User: The target is a TfoX/Sxy family protein from Actinomycetes: MAYDEDVADRIREALSGEVVREQRMFGGLSFMVHEKMVAALNGDRVLLRCAAERAEELIEDEGADPAMMRGKEMAKGWIEVDLSRFGSAEDTGFWITAALDHNRAVTGN

The starting binder is a nanobody: DVQLQASGGGSVQAGGSLRLSCVASQNISIFKQLGWYRQVPGSQRERVALIGKKKTEYAGSVEGRFTISRDNAKNSIYLQMNNLKPEDSAVYYCRAYNSQLYWGQGTQVTVSS

A model of the two together, with the target as the first chain:
Amino acid sequence: MAYDEDVADRIREALSGEVVREQRMFGGLSFMVHEKMVAALNGDRVLLRCAAERAEELIEDEGADPAMMRGKEMAKGWIEVDLSRFGSAEDTGFWITAALDHNRAVTGN
Amino acid sequence: DVQLQASGGGSVQAGGSLRLSCVASQNISIFKQLGWYRQVPGSQRERVALIGKKKTEYAGSVEGRFTISRDNAKNSIYLQMNNLKPEDSAVYYCRAYNSQLYWGQGTQVTVSS
Repeated sequence: MAYDEDVADRIREALSGEVVREQRMFGGLSFMVHEKMVAALNGDRVLLRCAAERAEELIEDEGADPAMMRGKEMAKGWIEVDLSRFGSAEDTGFWITAALDHNRAVTGN
Repeated sequence: DVQLQASGGGSVQAGGSLRLSCVASQNISIFKQLGWYRQVPGSQRERVALIGKKKTEYAGSVEGRFTISRDNAKNSIYLQMNNLKPEDSAVYYCRAYNSQLYWGQGTQVTVSS
């Protein structure tokens, strides 16, 4: 199974104000805004790229994990969130906003 | 540098119980997250239970059956596992987080029918 289509649709809705490029990858789907990744769906996890300070808050207060790739911690700002946290438009919007804030800051938009 | 030592795994029949322990080499009150994760061969590690700053969370598959707890005086984290099912068979890892991740060595849990 590649990725959860319902969560993908909710992410698309949360990104509806942006020009989004979707890129399929093995077992997953990534969402690019201004040619930088905002989110990626892989299995039962969602990867998000946030500002380093915001990511730390989300880890502390909202149960996000520091993101891992091949057994190693990714750079600060990358978090993983359980798929179950994307069960509603409101919850999805909360997470996607965190990633969009960073995307806008680093791309000058 | 933080070391975590997990123990308490073993074999048990379905419906049985086990209690996992994880002892830290430092005061566990400094950690922002304390948790238990599990992994079956060929799969990613999955969160089982997490003690965060304000709330405790469980995977849906274990809710009502597993209880995570901590004892700061003993620098220990526990996972009480009740009503075990064959699907709970995995290597269980304790994890701590404070600006970086610390993992324990796994302890095998095997649940037979």

How does it sit on the target?

Expert: It lies against an acidic helical stretch of the target, E56 to E62, and the loop that follows. The binder's Y37, R47 and R95 gather around target D65, while its Q33, Y97 and L101 cover a nonpolar patch made of target I59, P66 and M68. Residues are numbered sequentially along each chain, not by an antibody scheme. However believable they seem, all structures and binding effects here are computed, not measured.

Each round makes one or more swaps in the parent, meaning the best design so far.

User: What does L50->E + E57->Y do in CDR2?

Expert: The pair is predicted to be very harmful. In the parent, L50 grazes target G63 and E57 forms a salt bridge with target R85, whereas the variant has no reliable pose. A new carboxylate near an acidic surface may be repelled, but the two swaps cannot be judged separately.

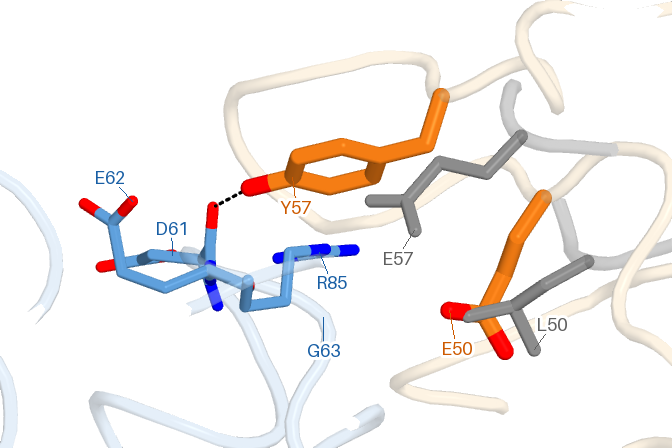
L50->E + E57->Y, with old side chains in gray, new ones in orange, and target D61, E62, G63 and R85 in blue. Here and below, any dashes link polar atoms that lie close in one sampled model; the discussion ignores those that don't recur across predictions.

User: And R95->W, in CDR3?

Expert: This swap is predicted to be very harmful by itself. Binder R95 pairs with the negative charge of target D65, and with tryptophan there the binder cannot be placed confidently. The bulky, neutral ring cannot form that salt bridge and may also crowd the site.

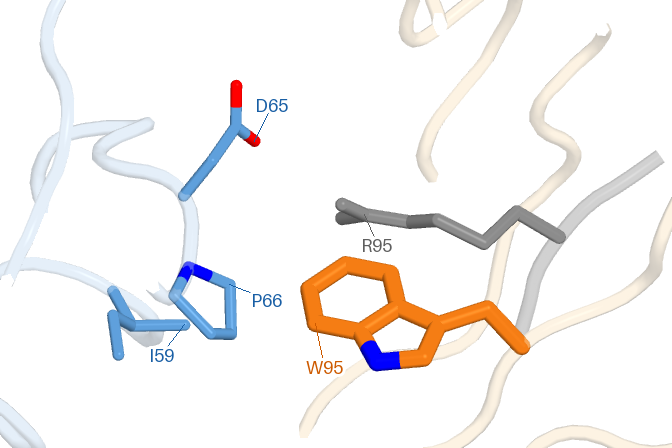
R95->W beside target I59, D65 and P66.

User: How about E57->T + Y97->K?

Expert: Together they are predicted to be strongly harmful. The parent's Y97, in CDR3, hydrogen bonds to target E56 and rests against E56, I59 and P66. Lysine gives up that broad ring, and threonine gives up the charge that pairs with target R85. Either loss could explain why no dependable pose emerges.

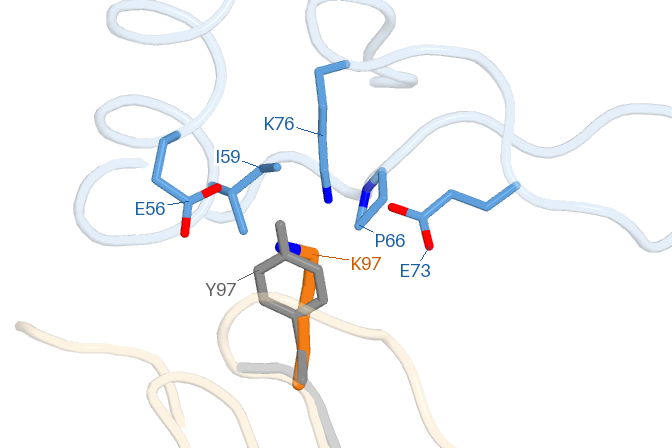
Y97->K laid onto the parent's pose, near target E56, I59 and P66.

User: What comes of Y97->N + L101->K, both in CDR3?

Expert: The prediction is a very harmful change, with the binding mode left uncertain. Binder L101 normally lies on target P66 and M68, sharing the proline with the binder's Y97. A short amide and a charged chain probably make poor cover for this nonpolar surface.

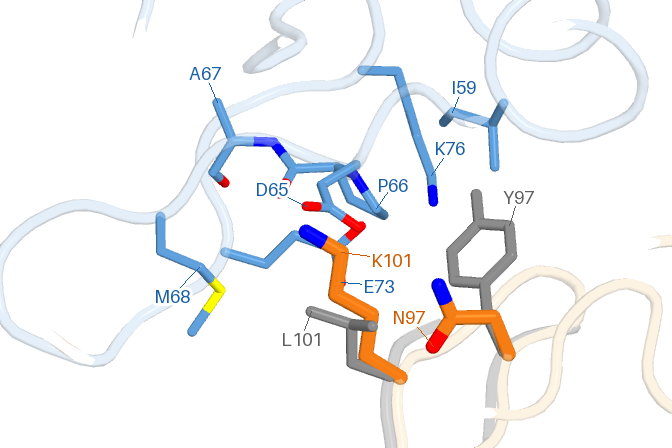
Y97->N + L101->K overlaid on the parent's pose, with target I59, P66 and M68.

User: What about Q33->H, in CDR1?

Expert: Histidine here is predicted to be highly harmful. The parent's glutamine hydrogen bonds to the backbone of target I59 and A64 and leans on I59. Backbone partners have little freedom to adjust, so a stiffer ring may miss bonds that the flexible amide can reach. The variant has no trustworthy pose to confirm this.

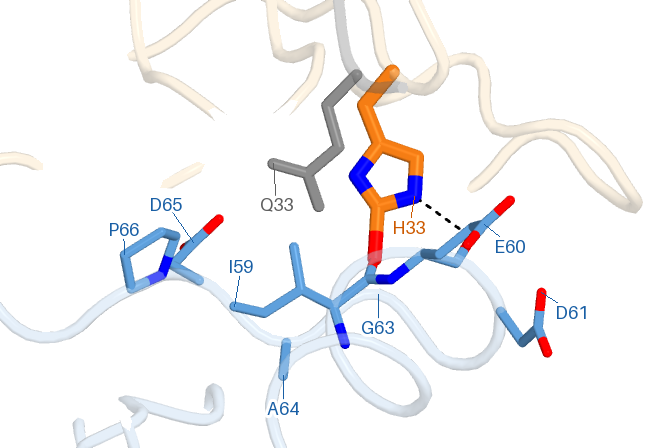
Q33->H among target I59, E60, G63 and A64.

User: How does R95->Y + L101->N fare?

Expert: It is predicted to be very harmful, and no clear pose results. The binder gives up both the charge facing target D65 and the leucine against target P66 and M68. Tyrosine, like tryptophan earlier, is a neutral aromatic in place of arginine, though here its share of the damage is unknown.

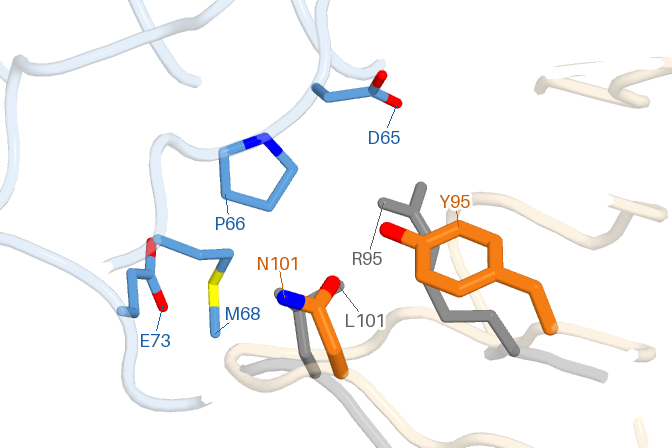
R95->Y + L101->N with target D65, P66, M68 and E73.

User: And Y97->D + S99->N?

Expert: A strongly harmful effect is predicted, with no settled placement. Aspartate removes the binder's ring and would put negative charge near target E56. Binder S99, also in CDR3, bonds to target K76 through its backbone, which asparagine could in principle still do. That makes aspartate the likelier cause, though this round does not isolate it.

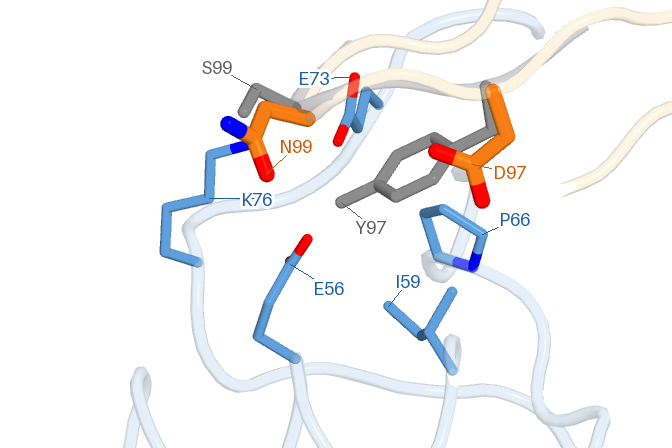
Y97->D + S99->N laid onto the parent's pose, near target E56, I59, P66 and K76.

User: What happens with Y97->K + L101->V?

Expert: These swaps are predicted to be very harmful. Lysine might seem a good partner for target E56, but it lacks tyrosine's flat face for target I59 and P66. Valine stays nonpolar, yet may be too short to reach target M68. With the pose uncertain, both explanations are inferences.

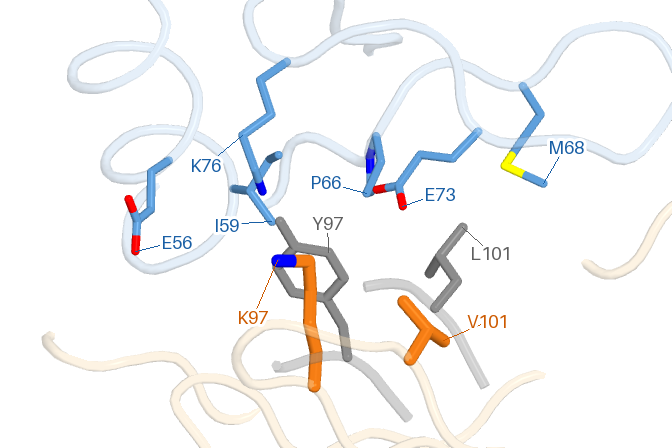
Y97->K + L101->V beside target E56, I59, P66 and M68.

User: And Y97->R + L101->I?

Expert: This pair too is predicted to be severely harmful, and it yields no convincing pose. Isoleucine keeps leucine's size and greasiness while branching differently, and arginine offers target E56 an opposite charge. Matching charge and general character seems insufficient to replace the parent's fit around target P66.

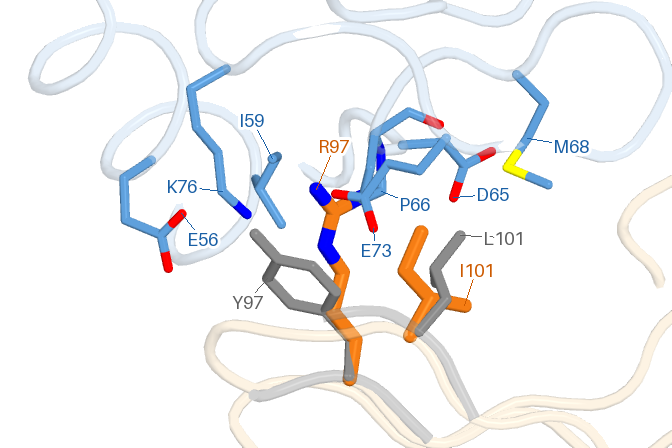
Y97->R + L101->I overlaid on the parent's pose, with target E56, I59, P66 and M68.

User: What does Q33->R do?

Expert: It is predicted to be very harmful, leaving the binder without a reliable placement. Although the target is acidic nearby, the partners of binder Q33 are the backbone of target I59 and A64. Arginine is probably too long for that spot. Taken with histidine, this suggests that glutamine's particular reach and shape matter.

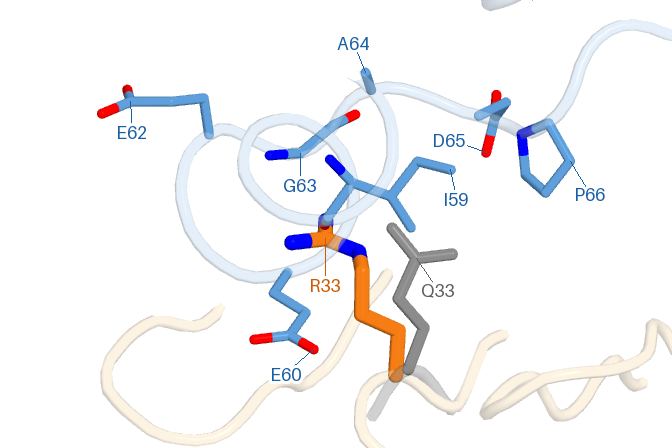
Q33->R laid onto the parent's pose, among target I59, E60, A64 and D65.

User: What about Y97->L alone?

Expert: Leucine is predicted to be highly harmful, and this time the effect belongs to binder position 97 alone. It is hydrophobic, but it cannot hydrogen bond to target E56 and has no flat ring to lay on target I59 and P66. No firm pose emerges, so greasiness by itself appears insufficient.

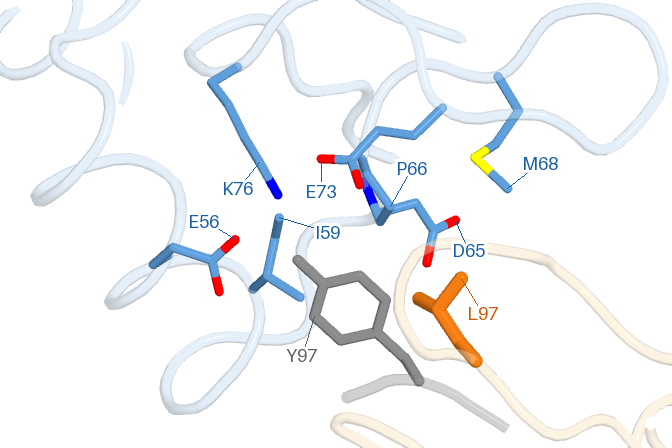
Y97->L with target E56, I59 and P66.

User: How does K32->T + Y97->K turn out?

Expert: It is predicted to be very harmful, so the starting design remains the parent. Binder K32, in CDR1, forms a salt bridge with target E56 and touches target E60. The pair thus replaces two partners of E56 at once, and the pose becomes doubtful. Since every variant with Y97->K fares badly, this says little about K32 itself.

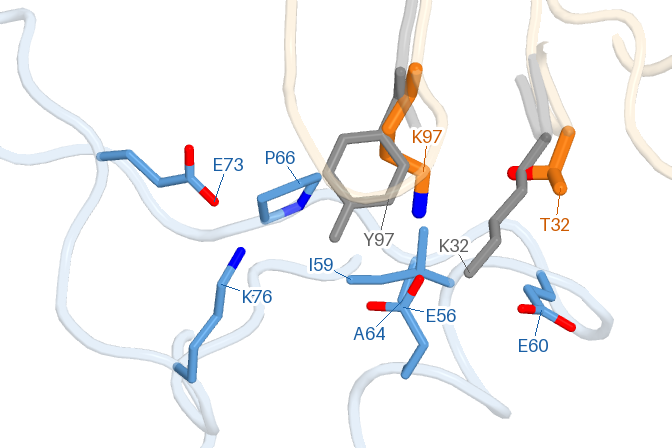
K32->T + Y97->K overlaid on the parent's pose, near target E56, I59, E60 and P66.

User: What about K54->D + S99->G?

Expert: This pair is predicted to be helpful, and both swaps enter the parent. Binder position 54, in CDR2, has no stable target contact before or after. G99 keeps the backbone hydrogen bond to target K76, and binder Y97 gains its own bond to that lysine. Glycine's flexibility may let CDR3 settle more comfortably, but neither swap can take the credit alone.

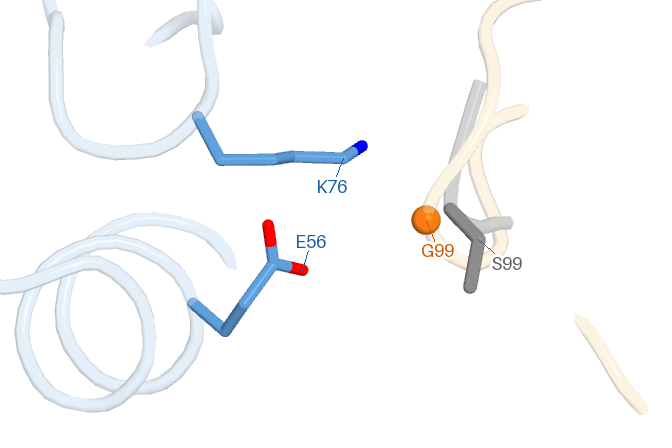
S99->G beside target E56 and K76.

User: And Y97->F + L101->M on that parent?

Expert: Conservative as they look, they are predicted to be very harmful, and the parent stays. Phenylalanine lacks the hydroxyl available for bonding to target E56 and K76. Methionine is a floppier substitute for the leucine now resting on target P66, M68 and E73. Either change could account for the lack of a dependable pose.

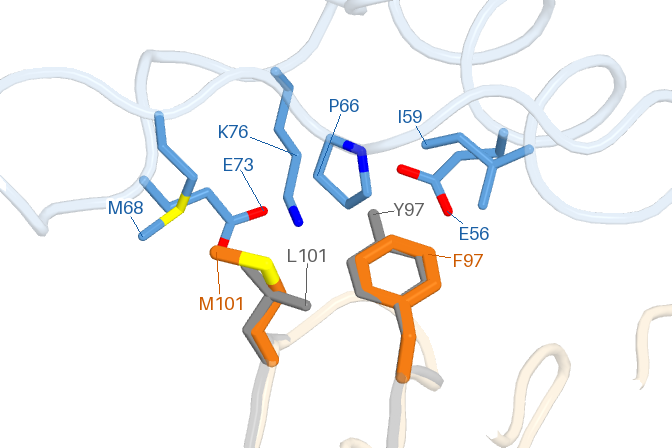
Y97->F + L101->M laid onto the parent's pose, with target E56, P66, M68, E73 and K76.

User: What does G52->F + T56->I do in CDR2?

Expert: It is predicted to be very helpful, and both swaps carry forward. Where binder G52 only brushes target E60, F52 lies against target D61, E62 and G63. Next door, binder K53 trades a backbone hydrogen bond with target E60 for packing and a salt bridge with target D61. Binder Y97 loses its bond to target K76, and binder position 56 makes no lasting contact either way. The ring plausibly fills space that glycine leaves empty, though it is never tried without the isoleucine.

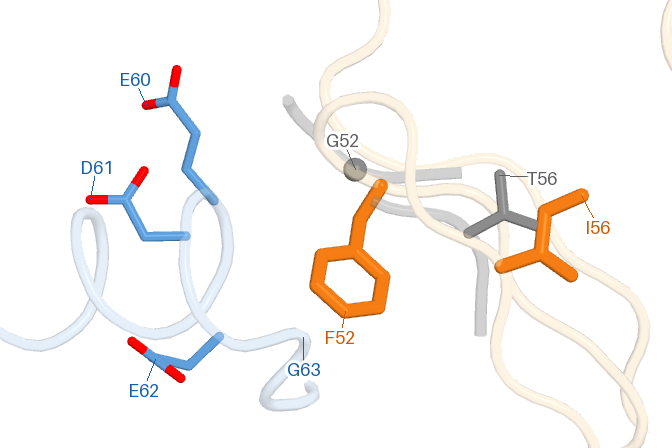
G52->F + T56->I with target E60, D61, E62 and G63.

User: How about E57->D?

Expert: The shorter acid is predicted to be helpful and joins the parent. Yet binder D57 loses the salt bridge to target R85 and finds no steady replacement. Binder L50 also stops packing against target G63, as does binder K53 against target D61. These contacts do not explain the gain, but they suggest that the R85 bridge is dispensable.

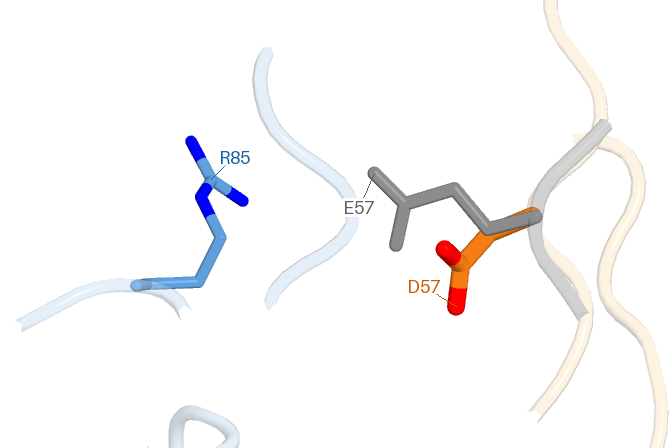
E57->D shown with target R85.

User: And Q33->R on this parent?

Expert: Once more it is predicted to be strongly harmful, and it is not kept. Binder Q33 still bonds to the backbone of target I59 and A64, and arginine again leaves no credible pose. The changes elsewhere apparently make this site no more tolerant.

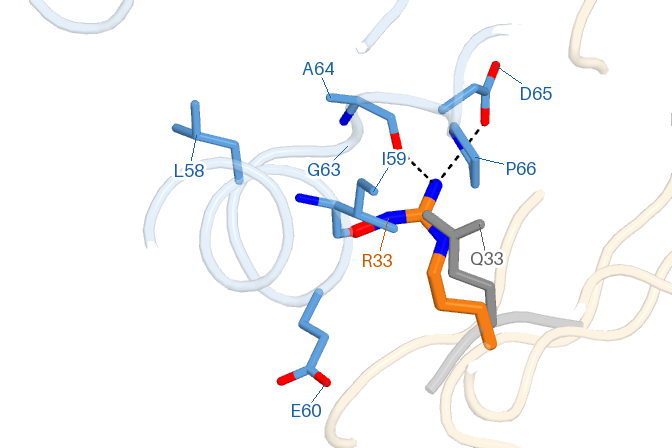
Q33->R among target I59, E60, A64 and D65.

User: Which design comes out best overall?

Expert: It carries G52->F + K54->D + T56->I + E57->D + S99->G. Its modelled interface is confident, and it is predicted to be a far better binder than the start.

Its sequence is: DVQLQASGGGSVQAGGSLRLSCVASQNISIFKQLGWYRQVPGSQRERVALIFKDKIDYAGSVEGRFTISRDNAKNSIYLQMNNLKPEDSAVYYCRAYNGQLYWGQGTQVTVSS

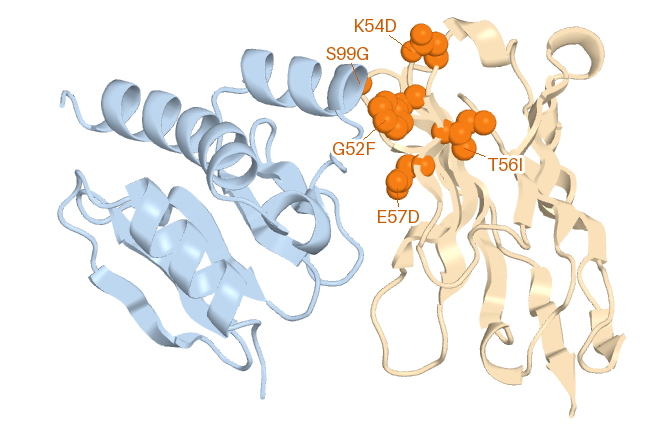
The whole final complex, with the target in pale blue, the binder in pale orange, and side chains that differ from the start as orange spheres.

User: So what does this target want from a binder?

Expert: The predictions favor positive charges placed where they meet the target's acids: binder K32 at E56, K53 at D61, and R47 and R95 at D65, supported by a hydrogen bond from framework Y37. They also favor a close fit over the target's I59 and P66. On the binder, that means glutamine at 33 to reach the backbone, tyrosine at 97 to supply both ring and hydroxyl, and probably leucine at 101, although that position only ever changes alongside another.

The favored binder also has an aromatic ring at 52, against target D61 to G63, and glycine at 99, whose backbone meets target K76. Each arrives with a companion swap, so its individual worth is inferred. At binder position 57, aspartate is preferred to glutamate despite the lost salt bridge.

The predictions argue against an aromatic in place of binder R95, histidine or arginine at 33, any of the tried replacements for Y97, and possibly an acid at 50. Even on this acidic surface, they do not favor adding positive charge at the cost of a side chain that already fits.